The target was the head-to-tail stopper from Brevibacillus.

Target sequence: MPLVPMNNKITVYPALLDDEGNPKTDEWDRPVYGGPFSLRCRIQEKTKLVRAQTNQGGVHGVTSQEVVSSAQVLCDRLAPIGDQDRIEFTDELGRVHQYSPLAIEIKRNIGGKPILTEVAL

Starting minibinder sequence: SNYYEIEGVSKEEVKELWESLKEDREDIKRYYRQGKIDKAFITSVLLPEVKKVLKSKEQQLKWFNNFFEELEKEVAQ

A model of the two together, with the target as the first chain:
Amino acid sequence: MPLVPMNNKITVYPALLDDEGNPKTDEWDRPVYGGPFSLRCRIQEKTKLVRAQTNQGGVHGVTSQEVVSSAQVLCDRLAPIGDQDRIEFTDELGRVHQYSPLAIEIKRNIGGKPILTEVAL
Amino acid sequence: SNYYEIEGVSKEEVKELWESLKEDREDIKRYYRQGKIDKAFITSVLLPEVKKVLKSKEQQLKWFNNFFEELEKEVAQ
């Protein structure tokens, strides 16, 4: 049973990654995604600063920046959402919102069991 | 068993790490069979927990190799 009410649903487009964990890209250098799937969740409009890792192009890889997040997604236990995925949410008015995760945190109990996945959008 | 043996770490500590990730493994196995996640995702999720016990990259690589070997056996059934 989920720890919080899961009254919302998102569509996850899982990023296809190469052997090094980088997004696979098409001829136009755009990310390629696998088959989409739905997840039950709770979406909260919530503004906060989060620390997000960015790929700023360079031999040495990823840097860390603080960015503003305006929404948070809560999923039960360990959720299959990666930081390179694309997320879609259709609101009650039928409007589609598209997000890229800014940060993902897995909350665990004392025994190490995952109880909630929090995704800053 | 042999995947509890990692050079430079006690067998009991490695065993405790496997036990602490037991619930993660059940979700990971299900999602992996379904094609929703891949090895890169699994590594990114588990690495922070593995680093709490296994401090060197060699130890971490050995543990993940063992983890994926067992995962592939289980999903191949």
């Amino acid at each position: 049973m989920p720890l919080v009410p899961m009254n919302n649903k998102i569509t996850v487009y899982p990023a296809l990654l190469d052997d090094e964990g980088n997004p696979k890209t098409d001829e136009w250098d755009r990310p390629v995604y696998g088959g989409p799937f739905s997840l039950r969740c709770r979406i909260q409009e919530k503004t906060k600063l989060v620390r997000a890792q960015t790929n700023q192009g360079g031999v040495h890889g990823v840097t860390s920046q603080e960015v503003v997040s305006s929404a948070q997604v809560l999923c039960d236990r360990l959720a299959p959402i990666g930081d390179q995925d694309r997320i879609e949410f259709t609101d009650e008015l039928g409007r589609v919102h598209q997000y890229s995760p800014l940060a993902i945190e897995i909350k665990r109990n004392i025994g190490g069991k995952p109880i909630l996945t929090e995704v800053a959008l | 068993s042999n995947y509890y043996e990692i050079e430079g770490v006690s067998k009991e500590e490695v065993k405790e790490l496997w036990e602490s990730l037991k619930e993660d493994r059940e979700d990971i196995k299900r999602y992996y069979r379904q094609g929703k996640i891949d090895k890169a995702f699994i590594t990114s999720v588990l690495l922070p927990e593995v680093k709490k016990v296994l401090k060197s990259k060699e130890q971490q690589l050995k543990w993940f190799n063992n983890f994926f070997e067992e995962l592939e056996k289980e999903v191949a059934q």

None of these binders was made or tested; every structure and outcome was predicted.

## Mutant 1: I28F

We begin in the binder's first helix, where I28F replaced an isoleucine resting against the target's Leu78. Predicted binding trailed that of the starting design. The mutant could not be placed reliably on the target, perhaps because the ring needed more room than the isoleucine had.

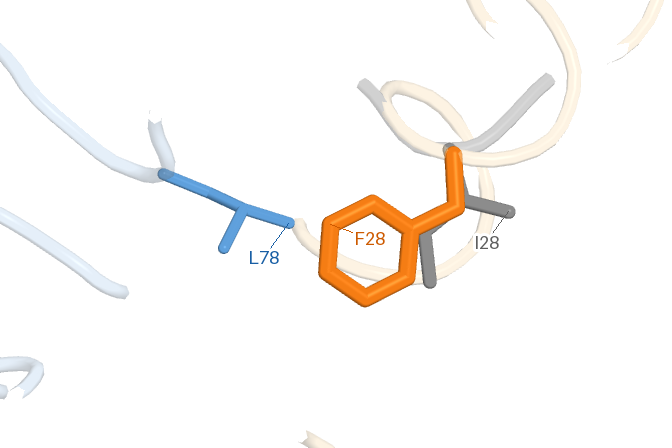
I28F laid onto the earlier pose, with the old side chain gray, the new one orange and target Leu78 blue. In every panel, a dashed line is a polar contact in that particular model; a bond that most other predictions lack is treated as absent in the text.

## Mutant 2: D27I

Next door, D27I removed an aspartate that formed a salt bridge with target Arg77 and touched Leu78. This seemed to hurt predicted binding. The modelled pose was uncertain, but isoleucine had no charge to offer the arginine, a likely cost.

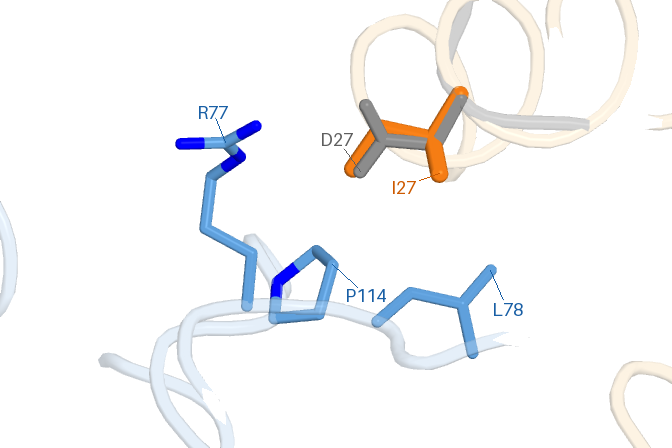
D27I laid onto the earlier pose, beside target Arg77, Leu78 and Pro114.

## Mutant 3: D24N

D24N neutralized a first-helix aspartate that paired with target Arg108 and lay against Pro114. Computed binding deteriorated, and no dependable pose emerged. Asparagine is nearly the same size as aspartate, so the charge probably mattered.

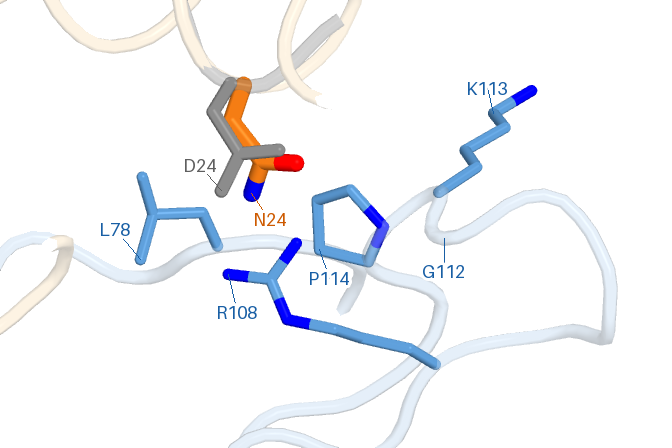
D24N laid onto the earlier pose, near target Arg108 and Pro114.

## Mutant 4: E23D

E23D shortened a first-helix glutamate that leaned on target Lys113. The binder bearing it far outperformed the starting design in prediction and became the best design so far. Asp23 touched the same lysine, so the contacts did not explain the gain; possibly the shorter side chain had less freedom to lose on binding.

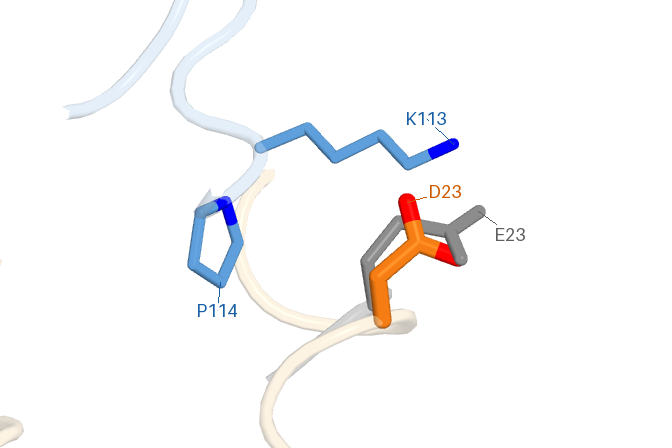
E23D beside target Lys113 and Pro114.

## Mutant 5: Y31W

Y31W enlarged a first-helix tyrosine that hydrogen-bonded to the backbone of target Leu78 and touched Pro80. The complex showed severely impaired predicted binding. Tryptophan covered target Leu78, Ala79 and Pro80, and binder Asp23 gained a salt bridge to Lys113, but the hydrogen bond vanished and binder Lys36 left Pro80. The larger ring may have crowded its neighbours.

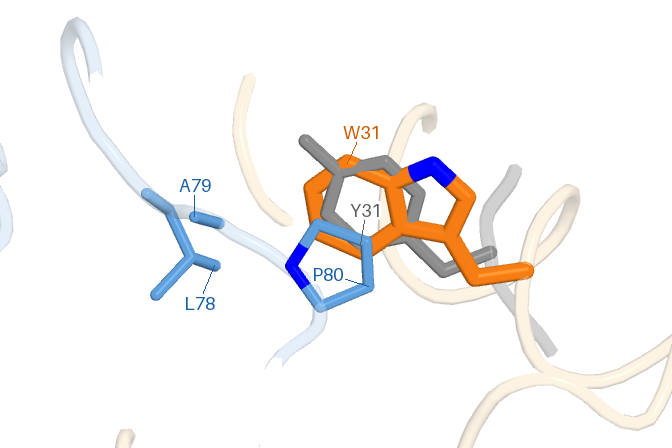
Y31W with target Leu78, Ala79 and Pro80.

## Mutant 6: D24E

D24E lengthened the binder aspartate that engaged target Arg108 and Pro114. Predicted affinity turned out much lower, with no trustworthy pose. Since the charge was preserved, side-chain length apparently mattered too.

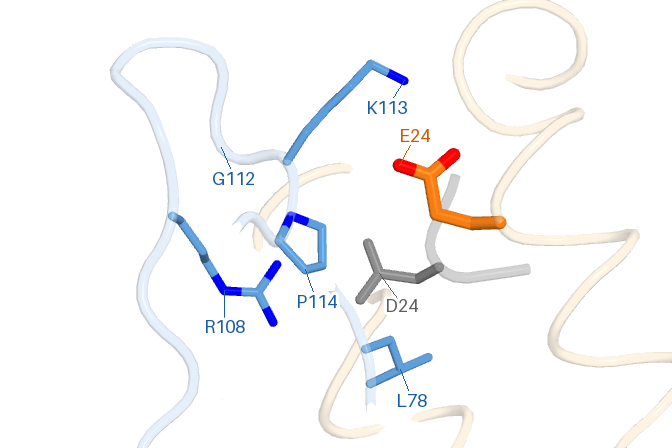
D24E among target Leu78, Arg108 and Pro114.

## Mutant 7: F41L

In the binder's second helix, F41L replaced a ring lying across target Pro80, Ile81 and Gly82. Predicted binding fell far behind that of the best design so far. The mutant's position was unresolved; leucine probably could not cover this loop as a broad, flat ring did.

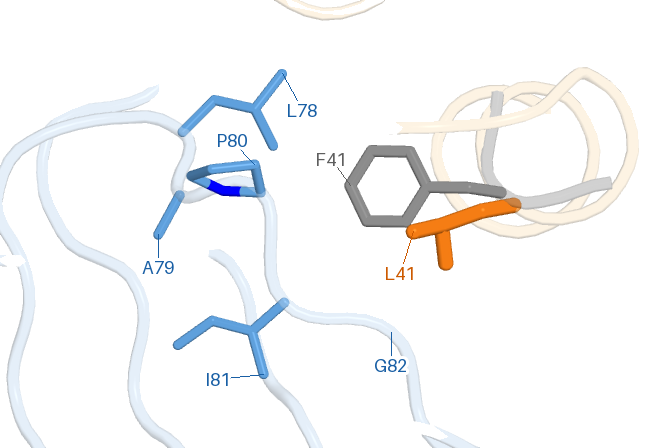
F41L laid onto the earlier pose, by target Pro80, Ile81 and Gly82.

## Mutant 8: E49Q

E49Q neutralized a second-helix glutamate that lay along target Arg108 and formed a salt bridge with it. This seemed to help predicted binding, and the substitution was carried forward. Gln49 stayed against the arginine without the bridge. With binder Asp24 already paired there, a second acid may not have repaid the cost of shedding its water.

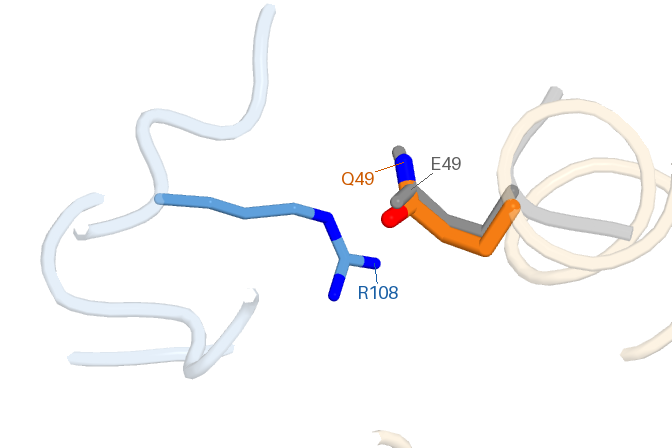
E49Q beside target Arg108.

## Mutant 9: S20H

S20H replaced a first-helix serine that only grazed target Gly111 and Gly112. Modelled binding deteriorated sharply. Histidine pressed against Gly112, while target Leu78 exchanged its contact with binder Ile28 for one with Asp27. Extra bulk beside the glycines may have nudged the helix.

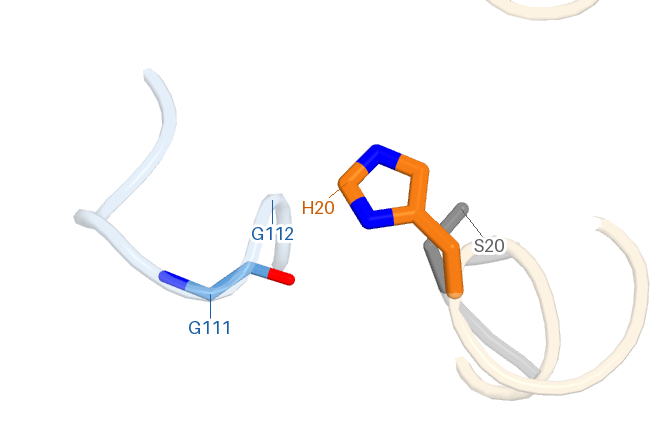
S20H next to target Gly111 and Gly112.

## Mutant 10: D27N

D27N put an amide in place of the binder acid paired with target Arg77. This mutant was predicted to underperform the best design so far by a wide margin. It had no reliable pose, but together with D27I it suggested that the negative charge was what counted.

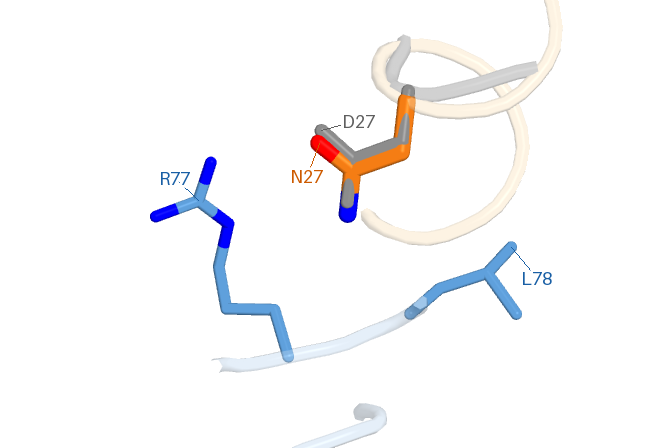
D27N laid onto the earlier pose, near target Arg77 and Leu78.

## Mutant 11: K36S

In the loop between the binder's first two helices, K36S trimmed a lysine that rested on target Phe37 and Pro80. The complex showed greatly impaired computed binding, and its geometry was uncertain. Lysine's long hydrocarbon stem probably supplied nonpolar contact beyond serine's reach.

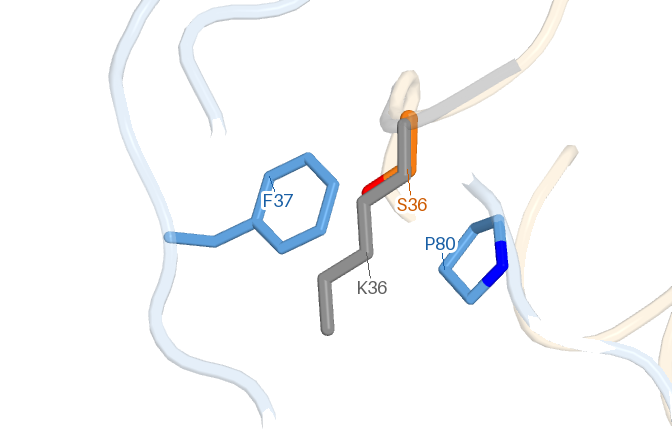
K36S laid onto the earlier pose, with target Phe37 and Pro80.

## Mutant 12: S20K

S20K put a long, positive side chain where the binder's serine skimmed target Gly111 and Gly112. Predicted affinity came out far lower. Lysine also just brushed the glycines, so the contacts offered no explanation, though both substitutions here were consistent with a need for something small.

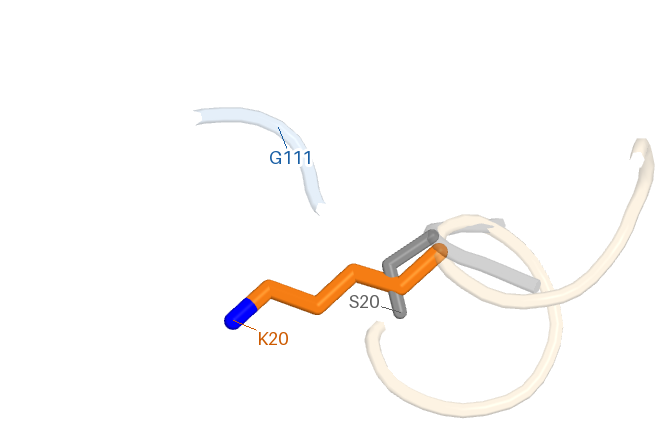
S20K near target Gly111.

## Mutant 13: D38N

D38N changed a binder loop aspartate that scarcely reached target Leu17. Predicted binding surpassed that of the best design so far, and the substitution was kept. Asn38 settled against Leu17 and hydrogen-bonded to the backbone of target Ala15, although binder Ile28 lost touch with Leu78. An amide can donate a hydrogen bond where a carboxylate cannot, which likely explained the gain.

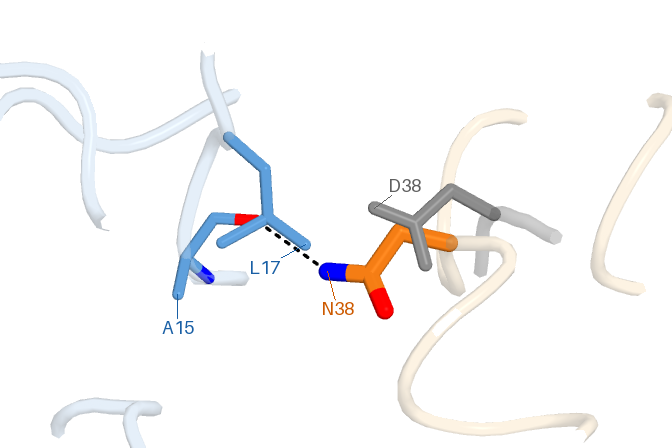
D38N with target Ala15 and Leu17.

## Mutant 14: N38Y

N38Y exchanged that new asparagine, with its hold on target Ala15 and Leu17, for tyrosine. This appeared to hurt predicted binding badly. The ring lost both contacts and met target Leu16 instead, presumably being too large to sit where the amide had.

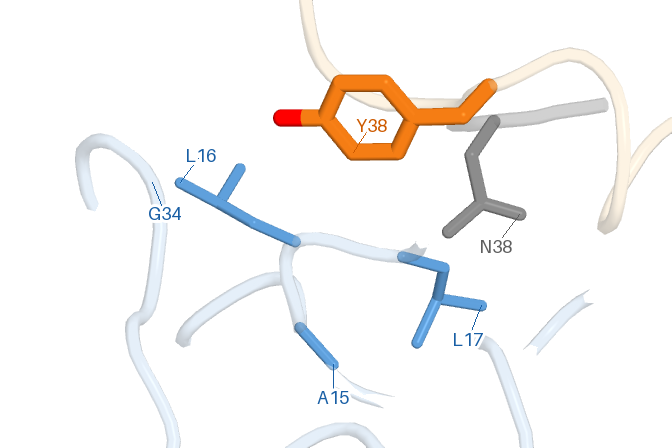
N38Y among target Ala15, Leu16, Leu17 and Gly34.

## Mutant 15: V45A

V45A shrank a second-helix valine touching target Leu78 and Ile106. Computed binding remained comparable, so valine stayed. Alanine gave up those contacts, but its backbone hydrogen-bonded to target Arg108. Among other shifts, binder Ile28 and Phe41 reached Leu78, and binder Asp23 paired with Lys113. Gains and losses may have cancelled.

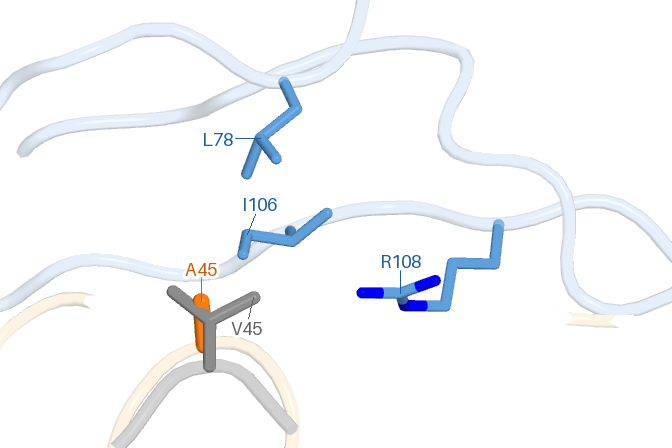
V45A with target Leu78, Ile106 and Arg108.

## Mutant 16: Y31F

Y31F took the hydroxyl from the binder tyrosine that lay on target Leu78 and Pro80 and hydrogen-bonded to the Leu78 backbone. In prediction, the mutant performed like the best design so far, and it was not adopted. Phe31 kept only Pro80, which binder Lys36 and Ile37 no longer touched. Binder Asp27 took over the backbone hydrogen bond, perhaps compensating.

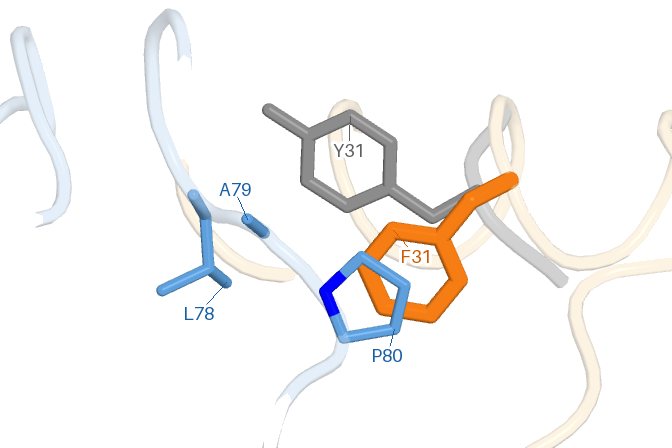
Y31F with the old binder laid onto the new pose, beside target Leu78, Ala79 and Pro80.

## Mutant 17: D24E

D24E, now in a binder carrying Asn38 and Gln49, again lengthened the aspartate at target Arg108 and Pro114. Predicted affinity turned out much lower. Glutamate kept both the salt bridge and the proline contact, and binder Val45 gained a backbone hydrogen bond to Arg108. However, binder Asp23 left target Lys113, and binder Asn38 lost its bond to Ala15. Accommodating the longer acid may have shifted the whole binder.

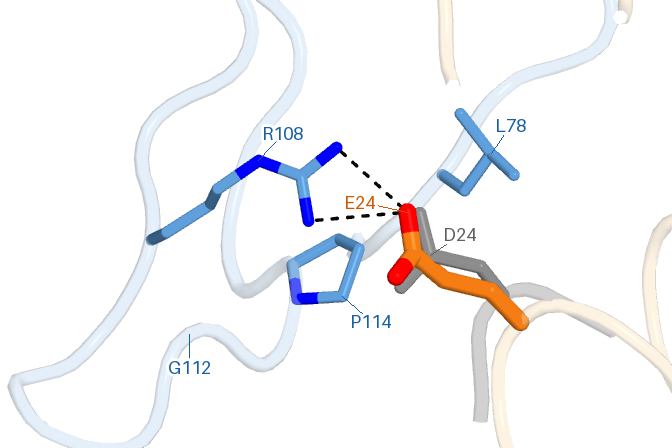
D24E with target Leu78, Arg108, Gly112 and Pro114.

## What the predictions favored

The overall best design was mutant 13, which carried E23D, D38N and E49Q and was predicted to bind far better than the start.

Final sequence: SNYYEIEGVSKEEVKELWESLKDDREDIKRYYRQGKINKAFITSVLLPQVKKVLKSKEQQLKWFNNFFEELEKEVAQ

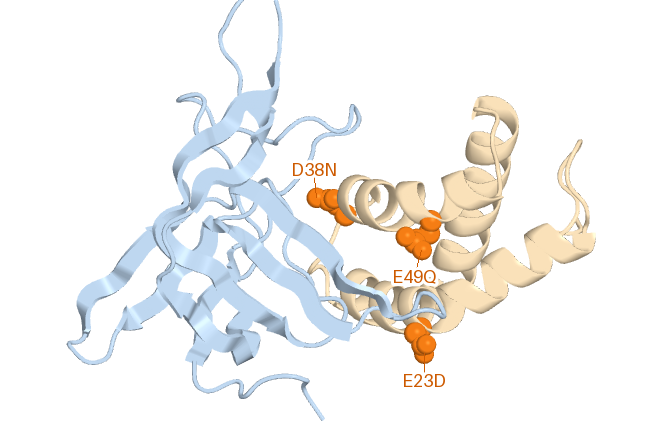
The final complex, with the target pale blue, the binder pale orange and the side chains changed by E23D, D38N and E49Q as orange spheres.

So what did this target want? The predictions favored nonpolar cover around its Pro80, supplied by the binder's Phe41, Ile37, the stem of Lys36 and a single aromatic ring at position 31, either tyrosine or phenylalanine. Nearby, binder position 45 accepted valine or alanine.

Facing the target's Lys113 and Arg108, they favored short acids at binder positions 23 and 24. Aspartate was also preferred at 27, although its salt bridge to target Arg77 was absent from the final model. Neutral amides did better than acids at binder position 38, by the backbone of target Ala15, and at 49, along target Arg108.

By these predictions, the changes to avoid in the binder were extra bulk at positions 20, 28, 31 and 38, smaller side chains at 36 and 41, loss of charge at 24 or 27, and a longer acid at 23 or 24.